Designing a minibinder against a TetR/AcrR family transcriptional regulator from Arachnia propionica

Target sequence: MSRMSAEQRRHQVLTAATHEFARSGYHGASTQAIAARVGVSQPYLFQLFGSKLQLFIATWQLCCDRIEAVLLEAAENATAAEPGQALATAYDALLSKEKELLTLQLQAWAASCTDEEIREVVAQRFERIWRLVGSLSGASTEVVGDMMGGWVLYNVAAALQLDEIGQCTVTRAWQRSSGSR

Starting binder: MTKEELKKLSFKELADLYIEKEKDFVAKYRAENGLEPDYNEEDLYEGLFNPEIVEKLGEEKIRELIIKSFFIN

Computed backbone of the complex, before any changes:
Amino acid sequence: MSRMSAEQRRHQVLTAATHEFARSGYHGASTQAIAARVGVSQPYLFQLFGSKLQLFIATWQLCCDRIEAVLLEAAENATAAEPGQALATAYDALLSKEKELLTLQLQAWAASCTDEEIREVVAQRFERIWRLVGSLSGASTEVVGDMMGGWVLYNVAAALQLDEIGQCTVTRAWQRSSGSR
Amino acid sequence: MTKEELKKLSFKELADLYIEKEKDFVAKYRAENGLEPDYNEEDLYEGLFNPEIVEKLGEEKIRELIIKSFFIN
């Protein structure tokens, strides 16, 4: 019987970790619970990742990679006249379908307030996504700032279950930015 | 058990003690989270006793990881 590869196991663990970190935050999440969700031992989890901190960082990097991939695909499929709208639509669809990614972002921001190593990695990936949105949308720095601010408010509104506020803010920000230049 | 008591166990005894404790936690966690109660118990052993991992890390390092796991949530 073939054994699952270490890379396949890493991915299983990262998926389970996304669930647990999104629900409980960095400090509240249990590596024992993450291992149990996968059905592997906690010592194996540490062998794969080294520490809870490194597991969190890897989990967050995977979340960011997924967001970036969705934005890139949206830009490649967009008509030349609407790249900003394509990005907004793709982002909304991703987070509506995978709410744990939205919640994980909020938990990473909260953990960044008290942990410098987490803050450095979270900030680095946030800046990378910021630059990616600018490059893909073709919008000015000011317009990208407005769009990203709208996404932050969307995340807050979704976490607080304030659907009306989230819908109005994100859609309006992209429409203003896309239509006016 | 204390860290010193765990250090007195053979590698096999330590691993078996940990796995027995983990079975109960895993079953409870999975039931509480709506996951299938069945999982392959060999996965608990294979994560610890994978020949490639044992060769690379050595028994002493794996023993340290197991003992650490008794005191971490």

All structures here are models, and every effect on binding is calculated rather than measured.

1. Problem: How does L44R+G47Q, in helix 3, compare with the starting binder? Solution: It brings a large predicted gain and becomes the current lead. Binder Leu44 rested against target Val40 and Ser41; Arg44 keeps both and reaches Gly39, hydrogen-bonding to its backbone. Binder Gly47 hardly reached target Tyr44, whereas Gln47 covers Tyr44 and Val40 and bonds to the Ser41 backbone. Longer side chains plausibly fill unused space, outweighing binder Asp43's lost salt bridge to target Arg9, though neither swap can be credited alone.

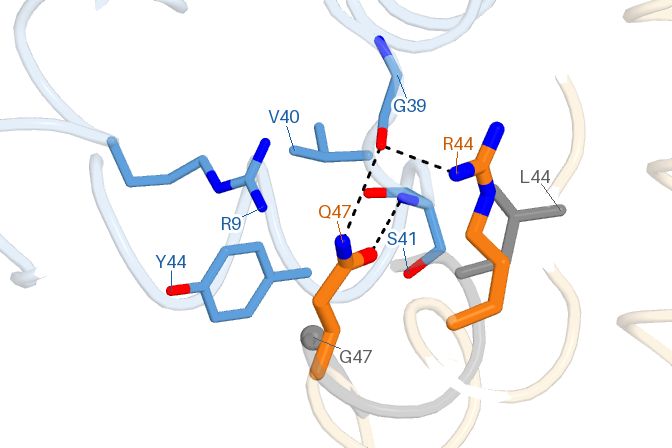
L44R+G47Q near target Gly39, Val40, Ser41 and Tyr44, with old side chains gray, new ones orange and target residues blue. In every panel, a dashed line is a polar contact in that particular model; the description keeps to bonds found in a majority of the models.

2. Problem: What follows from E22Q+P51D, in helices 2 and 4? Solution: Predicted affinity decreases sharply. Binder Glu22 touched target Ser41 and hydrogen-bonded to the Gln42 backbone; neutral Gln22 bonds to target Gln32 instead. Binder Pro51 only grazed target Arg3, and Asp51 finds no lasting partner. Binder Arg44 and Gln47 also release Ser41, suggesting a looser hold on that loop.

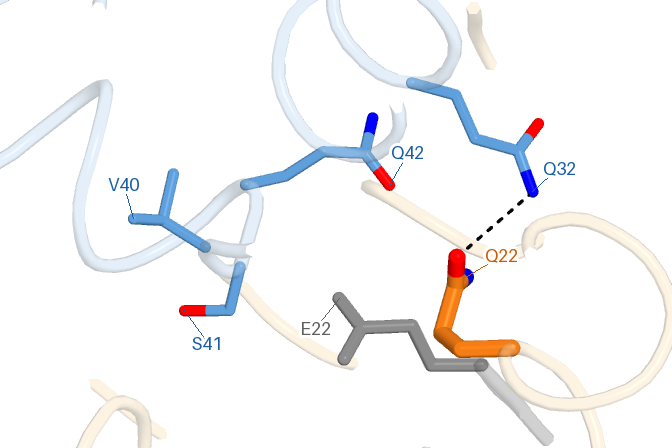
E22Q beside target Gln32, Ser41 and Gln42.

3. Problem: What about L35R+Q47Y, in the loop after helix 2 and in helix 3? Solution: The pair is predicted to be severely damaging. Binder Leu35 lay against target Arg37, and binder Gln47 against Val40 and Tyr44. The variant has no reliable placement, so charge repulsion at 35 and crowding at 47 are only possibilities.

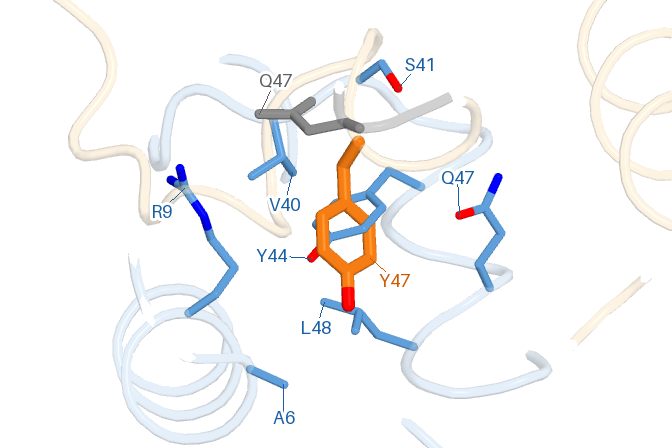
Q47Y laid onto the earlier pose, near target Val40, Ser41 and Tyr44.

4. Problem: How does L35V+N73Q, at the same loop and the C-terminus, fare? Solution: Predicted binding is greatly reduced. Binder Val35 loses leucine's contact with target Arg37, perhaps being too short. Binder Gln73 retains asparagine's backbone bonding to target Thr31 and adds contact with Ser30. Meanwhile, binder Val26 and Tyr29 stop nestling against target Ala36 and Glu20, respectively.

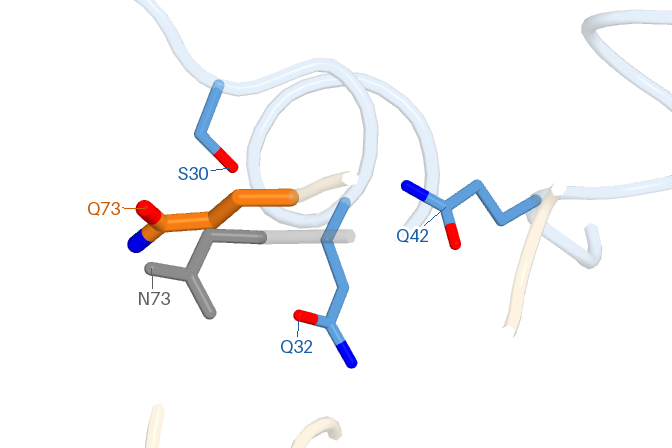
N73Q with target Ser30, Gln32 and Gln42.

5. Problem: What happens with S69Q+N73Q, in helix 5 and at the C-terminus? Solution: The result is a large predicted loss. Binder Ser69 sat against target Gln42 and Pro43; Gln69 hydrogen-bonds to Gln32 and Gln42 but leaves Pro43. Binder residue 73 loses target Thr31, and binder Glu22 loses Ser41 and Gln42. The longer side chain at 69 may form its bonds at the expense of the surrounding fit.

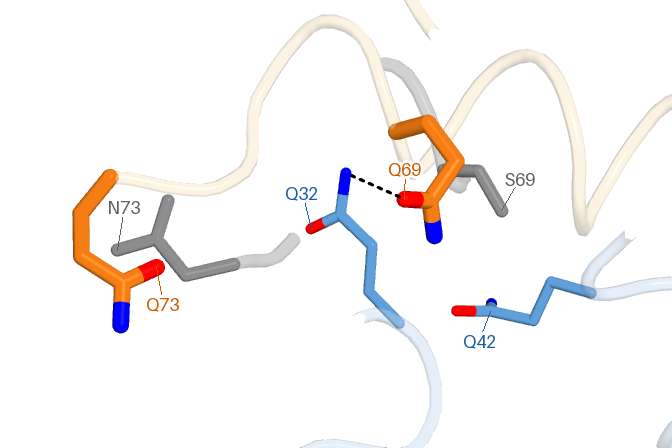
S69Q+N73Q near target Gln32 and Gln42, with the old binder laid onto the new pose.

6. Problem: What is the effect of Y29E+I53N, in helices 2 and 4? Solution: Predicted affinity decreases steeply, and the model cannot dock the variant with confidence. Binder Tyr29 covered target Ala33 and Ala36 while hydrogen-bonding to Glu20 and Arg37; binder Ile53 touched target Tyr44 and Gln47. Both swaps remove nonpolar surface, and glutamate might also repel Glu20.

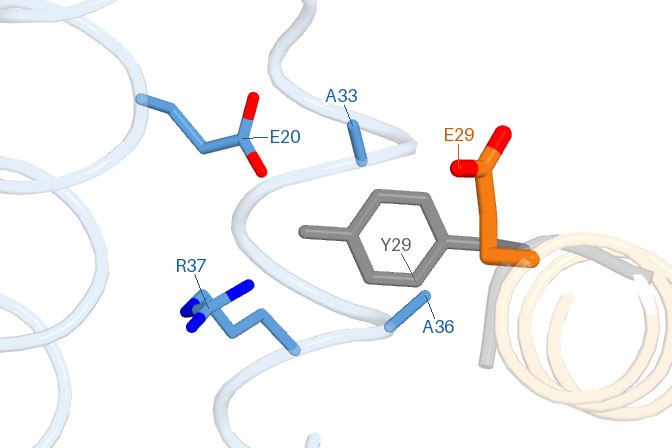
Y29E laid onto the earlier pose, among target Glu20, Ala33, Ala36 and Arg37.

7. Problem: How does K21I+N33T, both in helix 2, perform? Solution: Predicted binding is reduced. Binder Lys21 and Asn33 merely brushed target Gln32 and Arg37, and their replacements make no steady contact. However, binder Tyr29 loses target Glu20, and Val26 loses Ala36. Beta-branched residues are relatively poor helix formers, so the effect may be indirect.

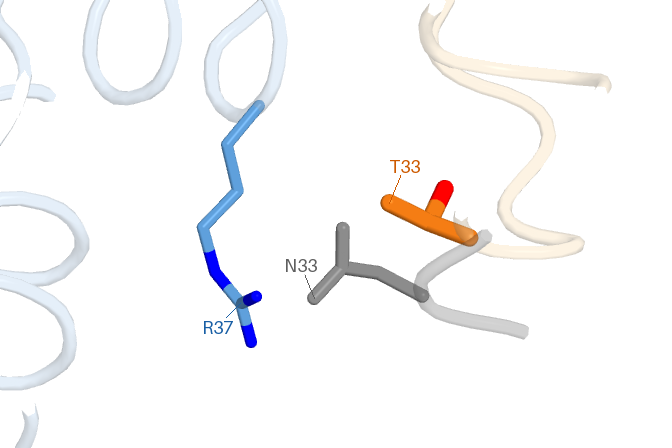
N33T beside target Arg37.

8. Problem: What comes of Y29Q+Q47V, in helices 2 and 3? Solution: A large predicted loss, with no dependable pose. Binder Val47 cannot reproduce glutamine's side-chain hydrogen bonding, and Gln29 lacks the ring that spanned target Glu20 to Arg37. Since neutral glutamine fares poorly here, as glutamate did, the missing ring is a likelier common cause than charge, although both came with other swaps.

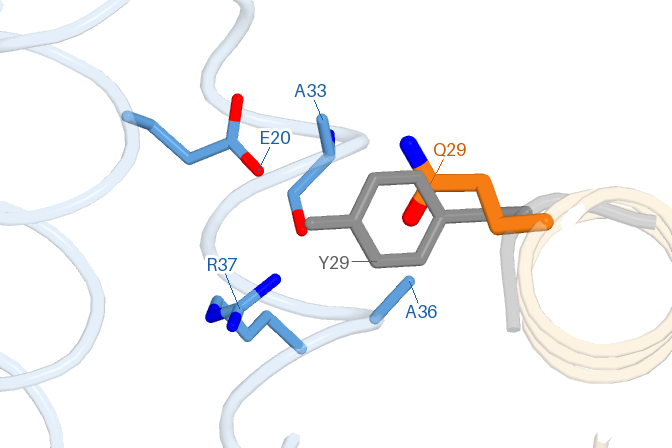
Y29Q laid onto the earlier pose, near target Glu20, Ala33, Ala36 and Arg37.

9. Problem: What does R30Y+R44L, in helices 2 and 3, do? Solution: It is predicted to be highly damaging, and the pose is uncertain. Binder Arg30 hydrogen-bonded to the backbone of target Ala36 and Arg37, and binder Arg44 to that of Gly39. Arginine suits the exposed carbonyls where a helix ends; tyrosine offers less hydrogen bonding, and leucine's side chain none.

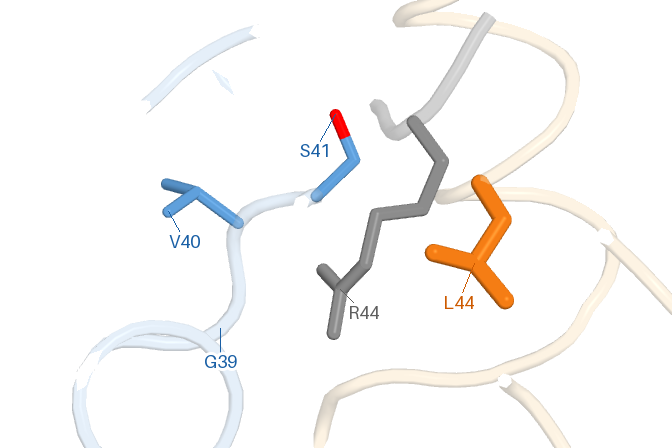
R44L by target Gly39, Val40 and Ser41.

10. Problem: How does F11A+Q47I, in helices 2 and 3, fare? Solution: Predicted affinity increases, and this becomes the current lead. Binder Ile47 gives up glutamine's contacts with target Val40 and Ser41, keeps Tyr44 and adds Arg9, whose long hydrocarbon stem may suit a nonpolar neighbor. Binder Tyr18 gains a hydrogen bond to target Gln42, while Glu22 moves its bond from Gln42 to Ser41. Neither phenylalanine nor alanine at binder position 11 steadily touches the target, but an indirect contribution remains possible.

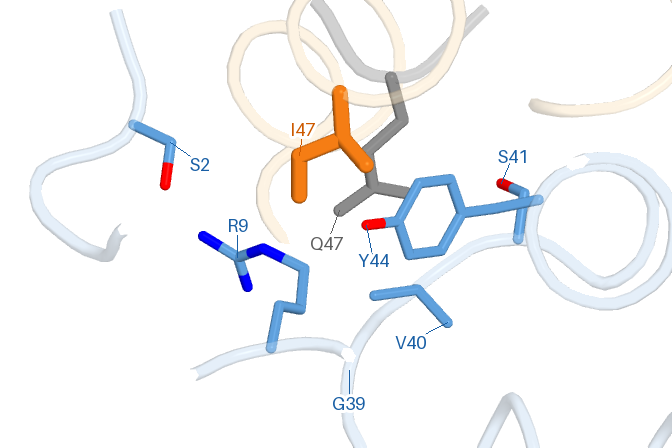
Q47I among target Arg9, Val40, Ser41 and Tyr44.

11. Problem: What results from R30Y+L65M, in helices 2 and 5? Solution: Predicted binding is much reduced. Binder Tyr30 preserves arginine's bond to the target Ala36 backbone but not to Arg37. Binder Met65 keeps leucine's contact with target Gln47 and trades Phe46 for Pro43. Nearby, binder Lys68 and Ser69 lose bonds to target Gly50 and Gln42, so either helix could be responsible.

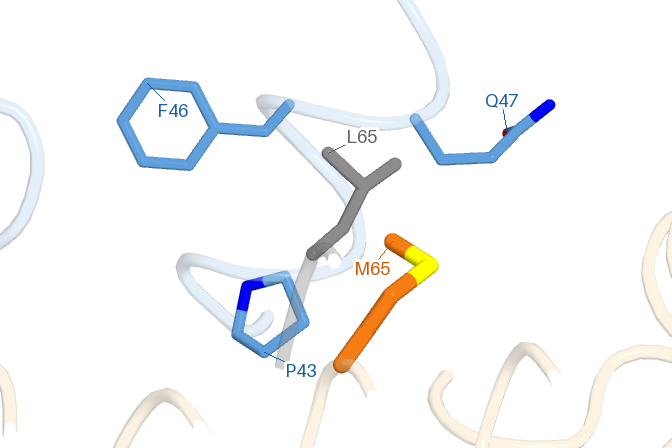
L65M with target Pro43, Phe46 and Gln47.

12. Problem: How does I47M+K68R, in helices 3 and 5, compare? Solution: Predicted affinity decreases. Binder Met47 stays on target Tyr44 but exchanges isoleucine's Arg9 contact for Val40. Binder Lys68 lay along target Phe46 and bonded to the Gly50 backbone, whereas Arg68 only skims Gly50. Both swaps preserve general chemistry, which suggests that shape matters.

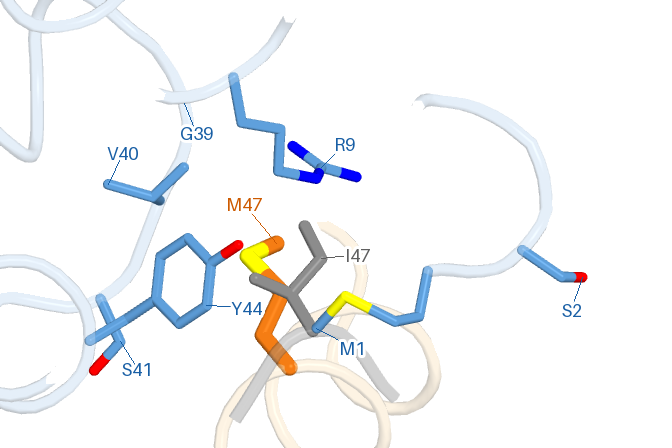
I47M near target Arg9, Val40 and Tyr44.

13. Problem: What happens with E22K+S69E, in helices 2 and 5? Solution: The pair gives a large predicted loss and no trustworthy pose. Binder Glu22 hydrogen-bonded to target Ser41, and lysine reverses its charge and cannot accept such a bond. Binder Ser69 fitted against target Gln42 and Pro43, where glutamate, like glutamine earlier, may be too long.

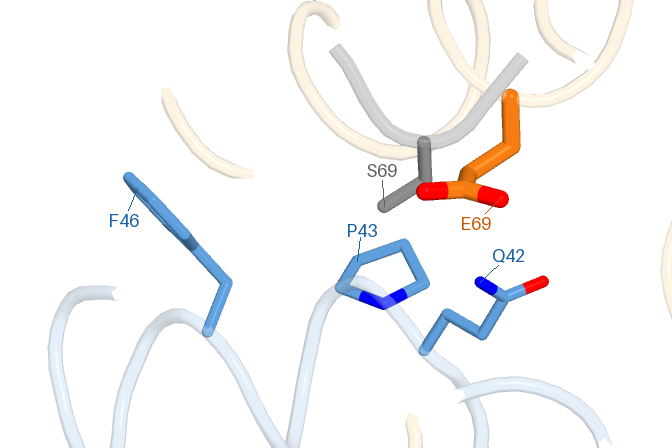
S69E beside target Gln42, Pro43 and Phe46.

14. Problem: What is the effect of E22S+K68N, in the same helices? Solution: Predicted binding is strongly reduced. Binder Ser22 loses glutamate's hold on target Ser41, and binder Asn68 loses lysine's on Phe46 and Gly50. Both remain polar but probably lack the reach. Binder Tyr18 also lets go of target Gln42.

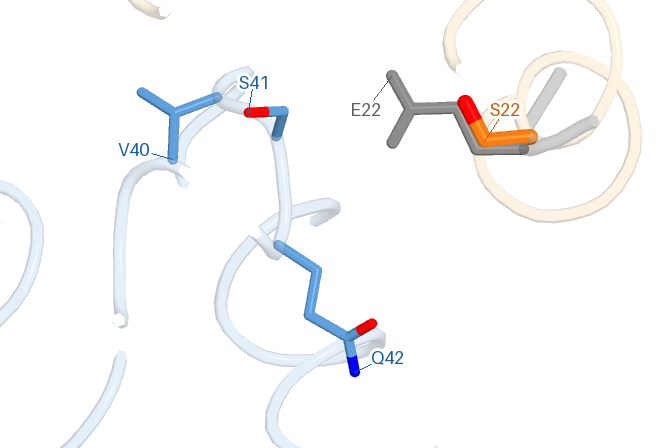
E22S near target Val40, Ser41 and Gln42.

15. Problem: How does D43E+I47Q, both in helix 3, perform? Solution: It produces a predicted loss. Binder Asp43 had no stable partner, and Glu43 scarcely reaches target Arg9. Binder Gln47 recovers target Val40 and the Ser41 backbone bond but surrenders isoleucine's contact with Arg9. This agrees with round 10 in favoring isoleucine, though neither round isolates it.

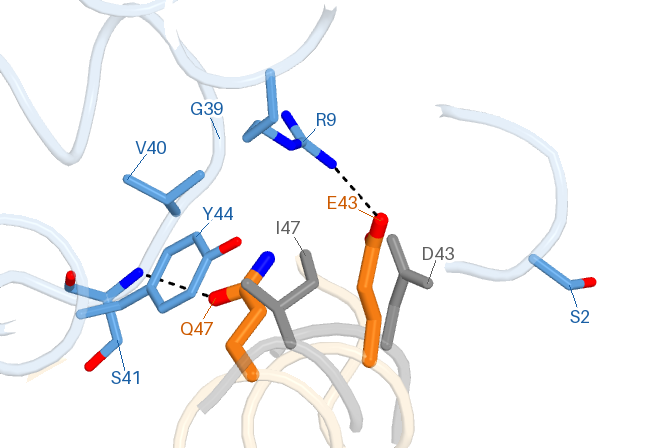
D43E+I47Q around target Arg9, Val40, Ser41 and Tyr44.

The best design overall comes from round 10. It carries F11A+L44R+G47I relative to the start, with a large predicted gain and a confidently modelled interface.

Final binder: MTKEELKKLSAKELADLYIEKEKDFVAKYRAENGLEPDYNEEDRYEILFNPEIVEKLGEEKIRELIIKSFFIN

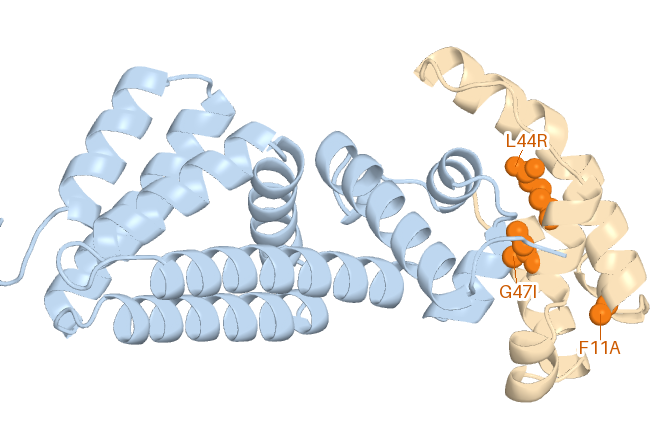
The whole final complex, with the target pale blue, the binder pale orange and side chains that differ from the start as orange spheres.

Because all swaps came in pairs, the preferences at individual positions are inferences. Against the target's Ala33 to Arg37 surface and nearby Glu20, the predictions favor binder Tyr29 for its ring and hydrogen bonding, Arg30 for the backbone carbonyls, and Leu35 for nonpolar reach. Binder Phe25 and Val26, never varied, complete this patch.

Along target Gly39 to Tyr44, they favor a long Arg44 on the binder, nonpolar Ile47 between target Arg9 and Tyr44, and Glu22 bonding to target Ser41, with the unvaried Tyr18 and Leu48 alongside. Around target Gln42, Pro43, Phe46 and Gln47, they favor the binder's hydrophobic Ile53 and Leu65, a small Ser69, and Lys68 reaching the target Gly50 backbone.

The predictions argue against removing the binder's ring at 29, replacing the acid at 22 or the lysine at 68, shortening 35, enlarging 69, or pursuing new hydrogen bonds at the cost of existing packing.